Fitting an antibody to a Treponema helix-turn-helix protein

The surface this antibody covers, on a helix-turn-helix domain protein from Treponema, has two main parts. One is a charged stretch where a helix ends, the chain turns and another helix begins. The other centers on a loop carrying a histidine and two threonines, with a tyrosine just beyond it.

Target sequence: MAEVKENLFAGRVKKLMKENRFSQKELCEICGITEASFSRYMTQGSLPRTNVLANLANALHTTSDYLMGLETHYSYDQLEILLASSKDNLSLNQKKKLVDILMDEYKTAQSQ

Starting antibody Fv: VH: QVQLKESGPGILQPSQTLSLTCSFSGFSLSTSGSRSSWIRQPSGKGLEWLAHIRVEDRKNYNPSLKSRLKISKDTSNNQVFLKITSVDTADTATYYCVQMGLDYWGQGTSVTVSS VL: DIVLTQSPGSLAVSLGQRATISCRASESVTLLLIKYLHWYQQKPGQPPKLLIYRASNRDSGIPDRFSGSGSRTDFTLTINPVEADDVATYYCQQDLNNLSTFGAGTKLEIK

This is the structural model for those sequences.
Amino acid sequence: MAEVKENLFAGRVKKLMKENRFSQKELCEICGITEASFSRYMTQGSLPRTNVLANLANALHTTSDYLMGLETHYSYDQLEILLASSKDNLSLNQKKKLVDILMDEYKTAQSQ
Amino acid sequence: QVQLKESGPGILQPSQTLSLTCSFSGFSLSTSGSRSSWIRQPSGKGLEWLAHIRVEDRKNYNPSLKSRLKISKDTSNNQVFLKITSVDTADTATYYCVQMGLDYWGQGTSVTVSS
Amino acid sequence: DIVLTQSPGSLAVSLGQRATISCRASESVTLLLIKYLHWYQQKPGQPPKLLIYRASNRDSGIPDRFSGSGSRTDFTLTINPVEADDVATYYCQQDLNNLSTFGAGTKLEIK
Repeated sequence: MAEVKENLFAGRVKKLMKENRFSQKELCEICGITEASFSRYMTQGSLPRTNVLANLANALHTTSDYLMGLETHYSYDQLEILLASSKDNLSLNQKKKLVDILMDEYKTAQSQ
Repeated sequence: QVQLKESGPGILQPSQTLSLTCSFSGFSLSTSGSRSSWIRQPSGKGLEWLAHIRVEDRKNYNPSLKSRLKISKDTSNNQVFLKITSVDTADTATYYCVQMGLDYWGQGTSVTVSS
Repeated sequence: DIVLTQSPGSLAVSLGQRATISCRASESVTLLLIKYLHWYQQKPGQPPKLLIYRASNRDSGIPDRFSGSGSRTDFTLTINPVEADDVATYYCQQDLNNLSTFGAGTKLEIK
């Protein structure tokens, strides 16, 4: 039996429907999909096609990226892995530039 | 029970920076999909939307005030912040913290910019 | 920016009569059949309270005497019959495209 994975799309859509006061029927009518299709997206982890996703995002006052779980932030672990795999290919000047970028952000955060 | 509480300086001088804090209780900013917003109202006048911030850290500002506004949040402390730079007497108002999608409003905090 | 123009700025209505408040948007606030136009009530000394969302839907606990209609650029809030508790200022608000604006408000008084 396949492990039931957290359906990030379904969780986000469910919360946003409540906060925007949409029933499933209303949202499906607005987005031009059947309730059967919507139920499948909410239970099976597949994402709707791009046009449906855009319509959902507009109706729910959010973005397609948020609904897909495509956050723009890298975790520390992801950045550490990327840097570790790349560090021997970086010149000293490139390393200095990366350090300068991080230091500028640190100084900016401290001034706030 | 969900509560929003604004806090601010009460009185400022022109050219200072107004710093406002909204503290939430009864729900978590990390799980909300709605927009945390700041809205102000000068005495006897209408409502003016200033800014909002969403859970994914996306921000929008009133275009006429954008150069002076900064919204931010601290999800771990369940707080939202607003800064308004270079204040003038026109910034005198009651400032509301609002969770717009859920229609949760704070009681507002009065800010006066004295001449 | 989408400008919302409310009319009238104020009105006085006898108890039991109908009050009609107009909100006109400078451009359509209807997208994909969703009407991003909402109505708020604000009583003196209180924060605003949502009355009508998406042009015509009453929020929970709002009496049937409040109703909303309209589409695209022209919207109406109707209070019928007007009761003493309805003395307040009414605002329309739009939130299309994640940039919110309010109308200037309409003060309702009892004659």

Every structure here is a computer model, and every effect on binding is predicted from those models rather than measured. Residues are numbered sequentially along each chain. Antibody residues carry the label VH or VL, and unlabeled ones belong to the target. Each round mutates the current lead, initially the starting design, and is judged against it.

Round one puts arginine in place of VH Gly33, whose backbone hydrogen-bonds to Glu19, and tyrosine in place of VH Arg58, which rests against Thr63. The variant ranks far worse. It has no reliable placement on the target, so contacts cannot say which mutation is responsible.

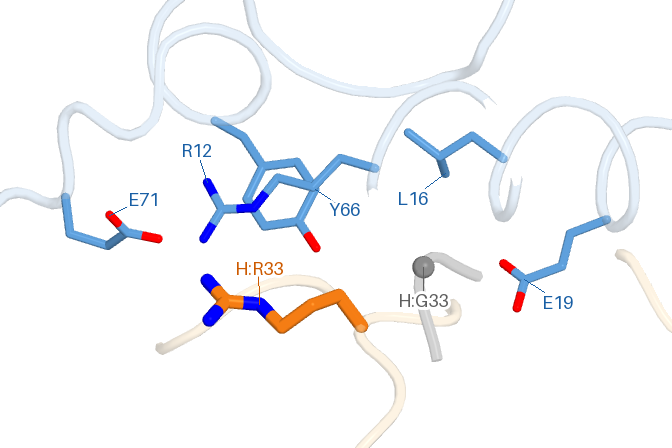
Arginine (orange) in place of VH Gly33 (gray), overlaid on the earlier pose, with target residues including Leu16, Glu19 and Tyr66 in blue. Dashes in these pictures mark polar contacts in a single prediction; the text follows the consensus of the predictions, so the two can differ.

Round two tries aspartate in place of VH Ser32, a CDR-H1 residue that only grazes Glu19. It comes out ahead in the prediction and becomes the current lead. The aspartate brushes both Lys15 and Glu19, while VH Arg35 leaves His61. Attraction to the positive lysine may help, though such light contacts hardly explain the gain.

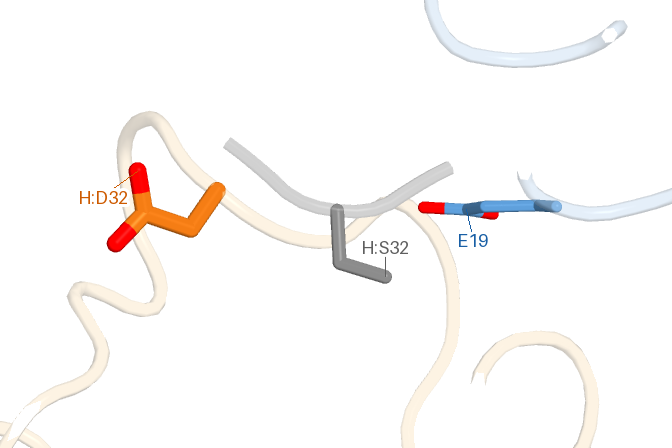
Aspartate in place of VH Ser32, shown with Glu19.

Round three places asparagine at VH Asp57, which has no steady target contact, phenylalanine at VL Tyr36, which lies against His61, and glutamate at VL Asp95, whose backbone hydrogen-bonds to that histidine. The combination ranks worse. The asparagine skims His73 and both new VL side chains touch His61, but the backbone bond is gone, as are bonds from VH Ser34 to Glu19 and VH Arg54 to His61. The longer glutamate may be shifting the fit.

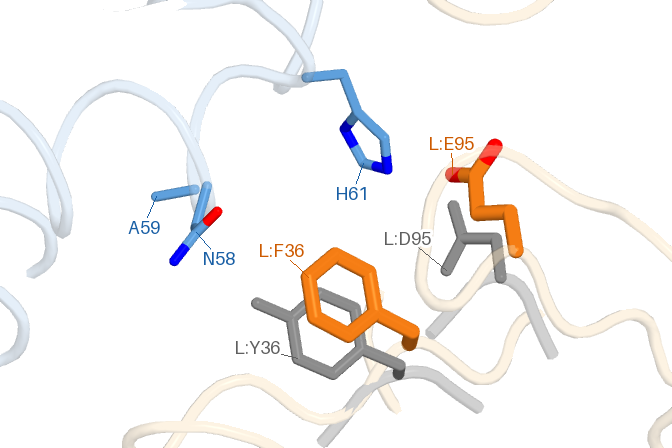
Phenylalanine in place of VL Tyr36 and glutamate in place of VL Asp95, with Asn58, Ala59 and His61.

Next come tyrosine in place of the unengaged VH Asp57 and glutamine in place of VL Tyr53, a framework residue lying against Arg21. This pair comes out behind in the prediction. The new tyrosine finds no steady partner, and the glutamine still meets Arg21. VH Arg35 gains a salt bridge to Glu19, but VH Ser34 loses its hydrogen bonds there and VH Val55 leaves Tyr66, perhaps a poor trade overall.

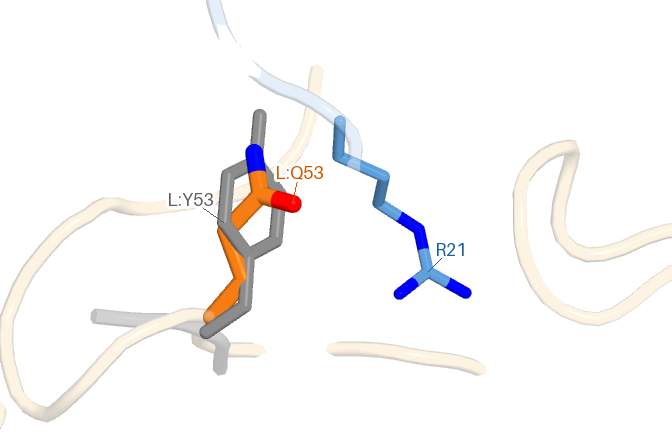
Glutamine in place of VL Tyr53, shown with Arg21.

Round five tests serine in place of VH Glu56, which sits against Tyr66 from CDR-H2. It ranks far worse. Serine still touches Tyr66, and VL Asp95 even gains contact with His61, so the contacts do not account for the drop. Glutamate's length or charge may matter.

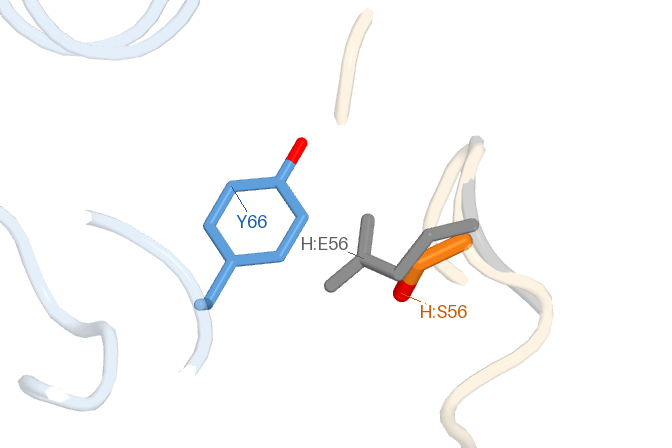
Serine in place of VH Glu56 near Tyr66, with the old binder overlaid on the new pose.

Round six revisits asparagine in place of the unengaged VH Asp57 and phenylalanine in place of VL Tyr36, against His61. It adds lysine in place of VL Asn57, which just reaches Glu26. The variant ranks better, and all three mutations join the current lead. The lysine forms a salt bridge with Glu26, the phenylalanine stays on His61, and the asparagine grazes His73. VH Arg35 and VL Asp95 gain contacts with His61, and VL Leu31 meets Asn58. The salt bridge is a plausible cause, although keeping VL Asp95 also separates this round from round three.

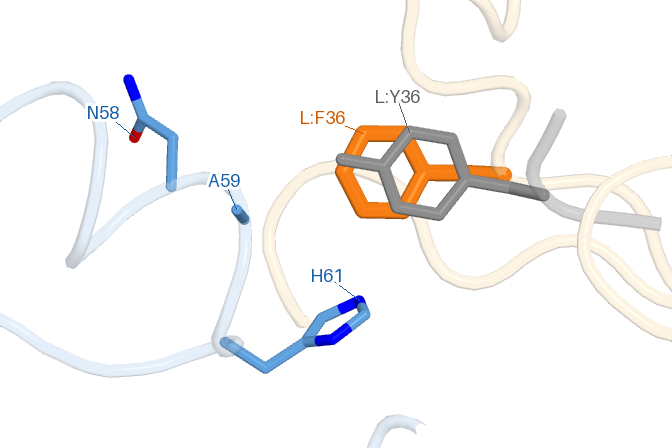
Phenylalanine in place of VL Tyr36, with Asn58, Ala59 and His61.

Round seven puts serine in place of VH Gly33, now only brushing Lys15 and Glu19, methionine in place of VH Arg54, and lysine in place of VL Asp95. The latter two old residues hydrogen-bond to His61, and the arginine also to Thr62. The result falls far behind in the prediction. The serine's backbone bonds to Lys15, but methionine and lysine scarcely reach His61. Loosening both chains' hold on this loop is a likely cost.

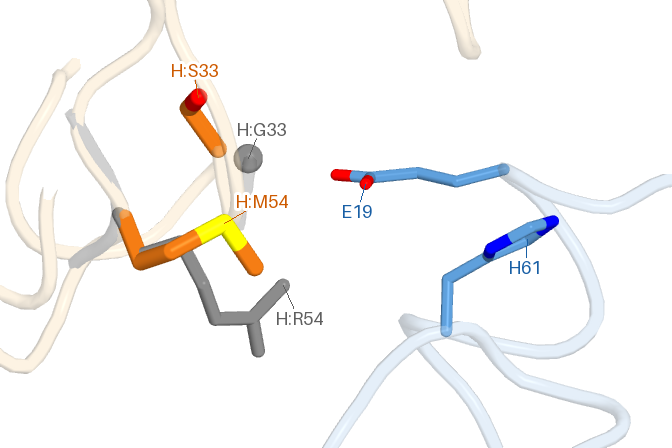
Methionine in place of VH Arg54 and serine in place of VH Gly33, with Glu19 and His61 and the old binder overlaid on the new pose.

In round eight, serine takes the place of VH Asn57, which skims His73, and glutamine replaces both VL Asp95, bonded to His61, and VL Arg54. That arginine hydrogen-bonds to the backbone of Asn20 and Arg21, lies against Phe22 and pairs with Glu26. The variant ranks far worse, and the model cannot place it with confidence. Glutamine lacks arginine's reach and charge, which may undo that network.

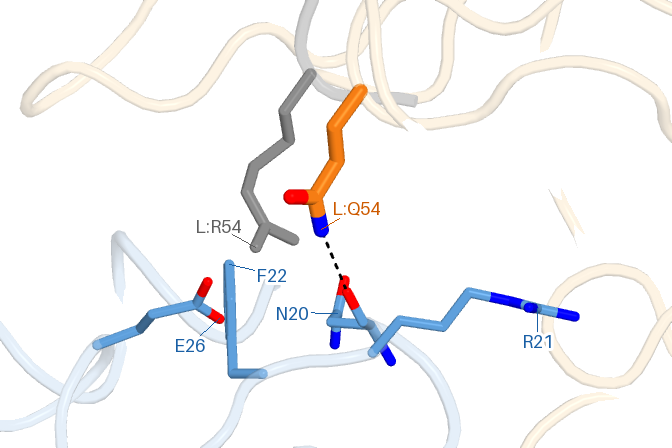
Glutamine in place of VL Arg54, with Asn20, Arg21, Phe22 and Glu26.

Round nine combines serine in place of VH Gly33, near Lys15 and Glu19, leucine in place of VH Arg35, against His61, and methionine in place of VH Arg54, bonded to His61 and Thr62. It comes out far behind in the prediction. No dependable pose emerges, so blaming the loss of two polar side chains is only a guess.

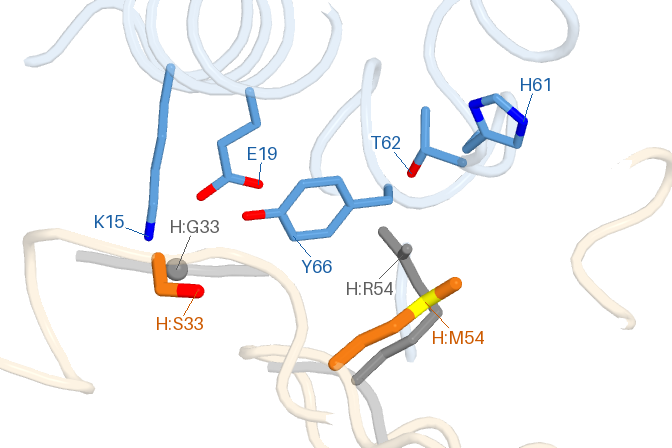
Methionine in place of VH Arg54 and serine in place of VH Gly33, with target residues including Glu19, His61 and Thr62.

Round ten tries leucine in place of VH Ser34, which hydrogen-bonds to Glu19, and phenylalanine in place of VL Ile34, nestled among Phe22, Ile30 and Ala59. Together they rank far worse. Leucine touches Lys15, Leu16 and Glu19 without those bonds, phenylalanine trades Ala59 for Glu26, and VL Asp95 loses some of its hold on His61. Both replacements bring greasy bulk near charged groups, probably a poor match.

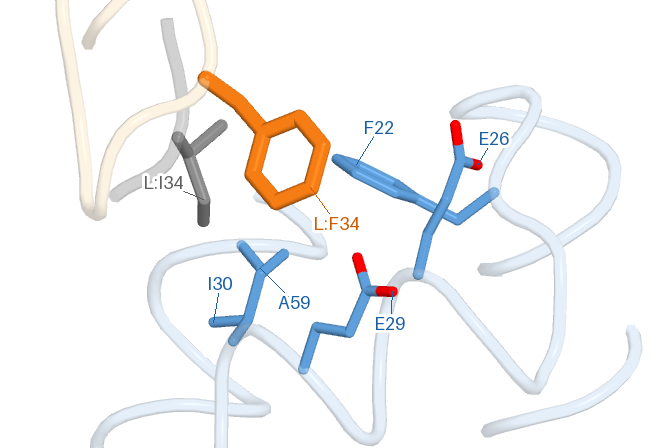
Phenylalanine in place of VL Ile34, with Phe22, Glu26, Glu29, Ile30 and Ala59.

Round eleven has threonine in place of VH Gly101, whose backbone bonds to Arg21, tyrosine back in place of VL Phe36, against His61, and glycine in place of VL Asp59, which forms a salt bridge with Arg21. This set ranks worse. Threonine adds a hydrogen bond to the Glu19 backbone and tyrosine adds one to His61, but the Arg21 salt bridge disappears, and VH Ser34 lets go of Glu19 as VH Arg35 moves in. The losses seem to outweigh the additions.

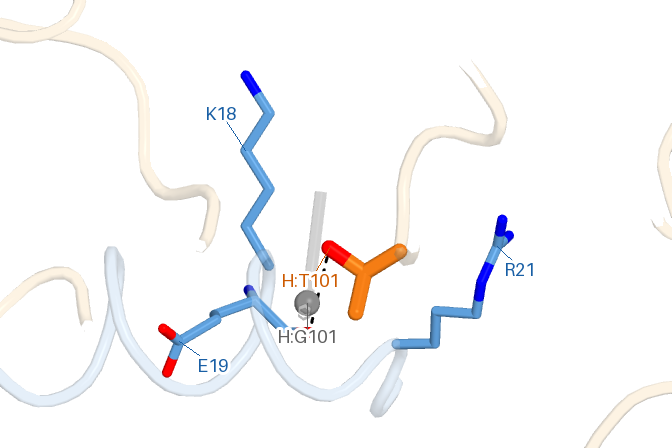
Threonine in place of VH Gly101, with Lys18, Glu19 and Arg21.

Round twelve puts asparagine in place of both VH Arg35, on His61, and VL Arg54, with its network around Arg21 and Glu26. Serine replaces VL Asn98, which lightly touches His61. The prediction leaves this variant far behind, with no trustworthy pose. As in round eight, a shorter, neutral residue at VL position 54 is a suspect, though it is not tested alone.

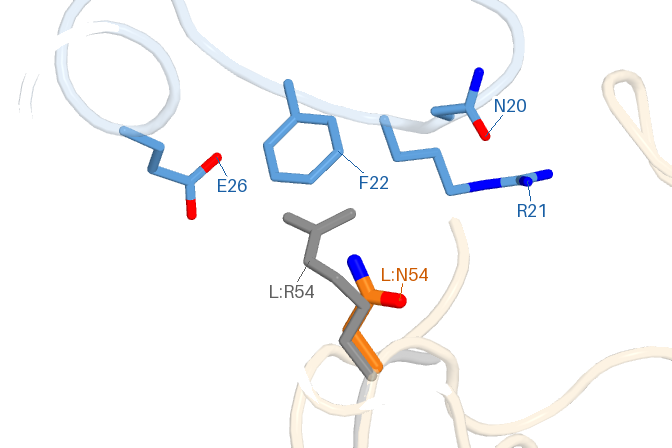
Asparagine in place of VL Arg54, overlaid on the earlier pose, with Asn20, Arg21, Phe22 and Glu26.

Round thirteen changes two partners of Glu19, with asparagine in place of the hydrogen-bonding VH Ser34 and arginine in place of VH Leu102 in CDR-H3. It ranks worse. The asparagine touches Leu16 and Glu19 but bonds to the His61 backbone instead, and VH Arg54 loses its bonds to that loop. The new arginine still meets Glu19 but sits close to Lys18, where like charges may repel.

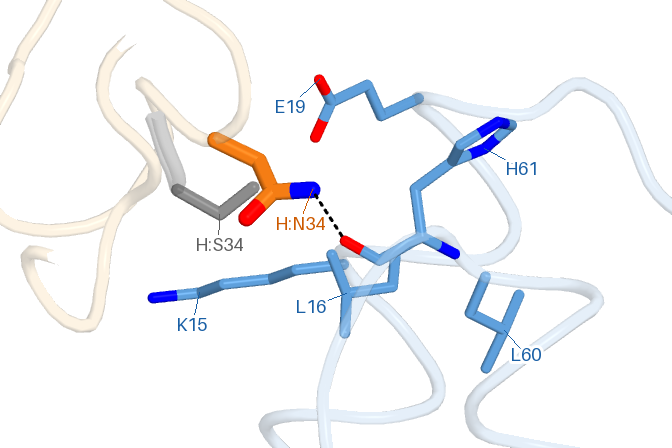
Asparagine in place of VH Ser34, with target residues including Leu16, Glu19 and His61.

Round fourteen brings phenylalanine in place of VH Arg54, bonded to His61 and Thr62, and isoleucine in place of VH Val55, against Tyr66. The pair comes out ahead in the prediction and enters the current lead. Phenylalanine only grazes His61, while isoleucine stays on Tyr66. VL Asn98 now hydrogen-bonds to His61, as VL Asp95 gives up its backbone bond there. Fuller cover of Tyr66 or the rearrangement around His61 could explain the gain.

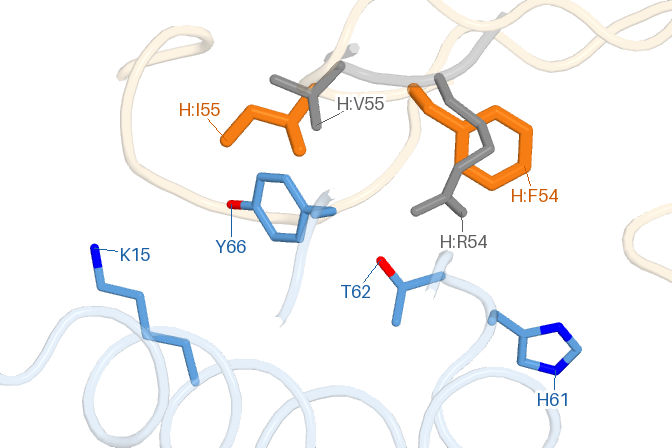
Phenylalanine in place of VH Arg54 and isoleucine in place of VH Val55, with Lys15, His61, Thr62 and Tyr66.

Round fifteen tests, on its own, tyrosine in place of VH Arg58, which rests on Thr63. It ranks worse. Tyrosine keeps that contact, while VH Gly33 gains a backbone bond to Lys15 and VH Lys83 loses a bond to Ser111. These changes offer no clear explanation, though a rigid ring may fit less well than a flexible, charged chain.

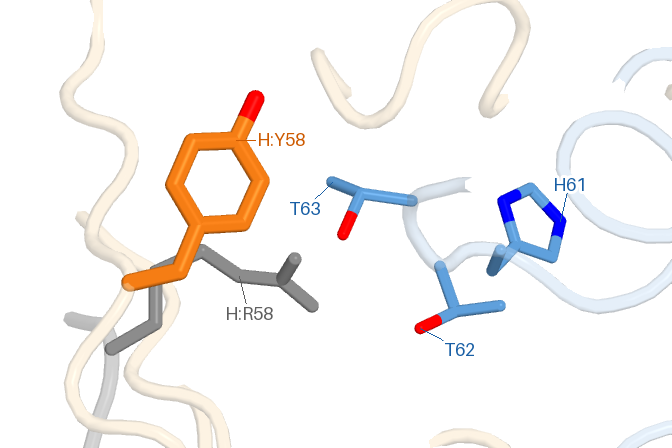
Tyrosine in place of VH Arg58, with His61, Thr62 and Thr63.

The best design overall is the one from round fourteen, which ranks far better than the start and has a confidently predicted interface. It carries VH Asp32, Phe54, Ile55 and Asn57, together with VL Phe36 and Lys57.

Final sequence: VH: QVQLKESGPGILQPSQTLSLTCSFSGFSLSTDGSRSSWIRQPSGKGLEWLAHIFIENRKNYNPSLKSRLKISKDTSNNQVFLKITSVDTADTATYYCVQMGLDYWGQGTSVTVSS VL: DIVLTQSPGSLAVSLGQRATISCRASESVTLLLIKFLHWYQQKPGQPPKLLIYRASKRDSGIPDRFSGSGSRTDFTLTINPVEADDVATYYCQQDLNNLSTFGAGTKLEIK

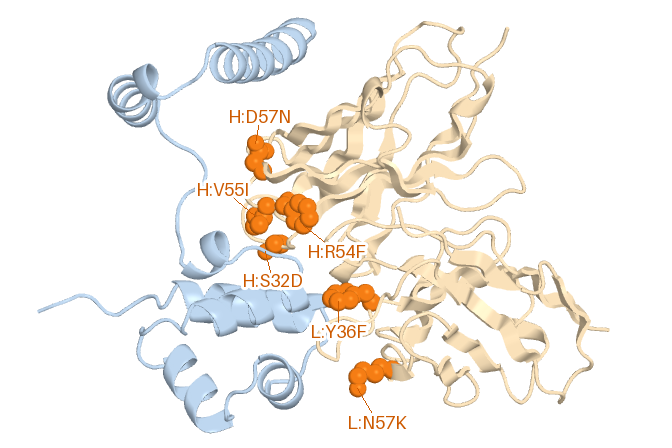
The final complex, with the target in pale blue, the antibody in pale orange and the side chains changed from the start as orange spheres.

On the charged stretch of this target, the predictions favor complementary charges: VL Arg54 and VL Lys57 facing Glu26, VL Asp59 facing Arg21, and VH Arg35 facing Glu19. They also favor a small hydrogen-bonding residue, VH Ser34, at Glu19, with the uncharged VH Leu102 alongside and the aromatic VL Tyr53 against Arg21. A modest aliphatic side chain, VL Ile34, suits Ile30 and Ala59.

Around His61, the favored arrangement is a ring from VL Phe36 plus short polar partners, VL Asp95 and VL Asn98. Beyond it, the hydrophobic VH Ile55 and the acidic VH Glu56 cover Tyr66, and the long VH Arg58 lies along Thr63. The clearest things to avoid, because each is tested alone, are serine at VH position 56 and tyrosine at VH position 58. With less certainty, since the mutations come in groups, the predictions also discourage enlarging VH Gly33 or VH Ser34, replacing VL Arg54 or VL Asp95, and putting a positive charge beside Lys18.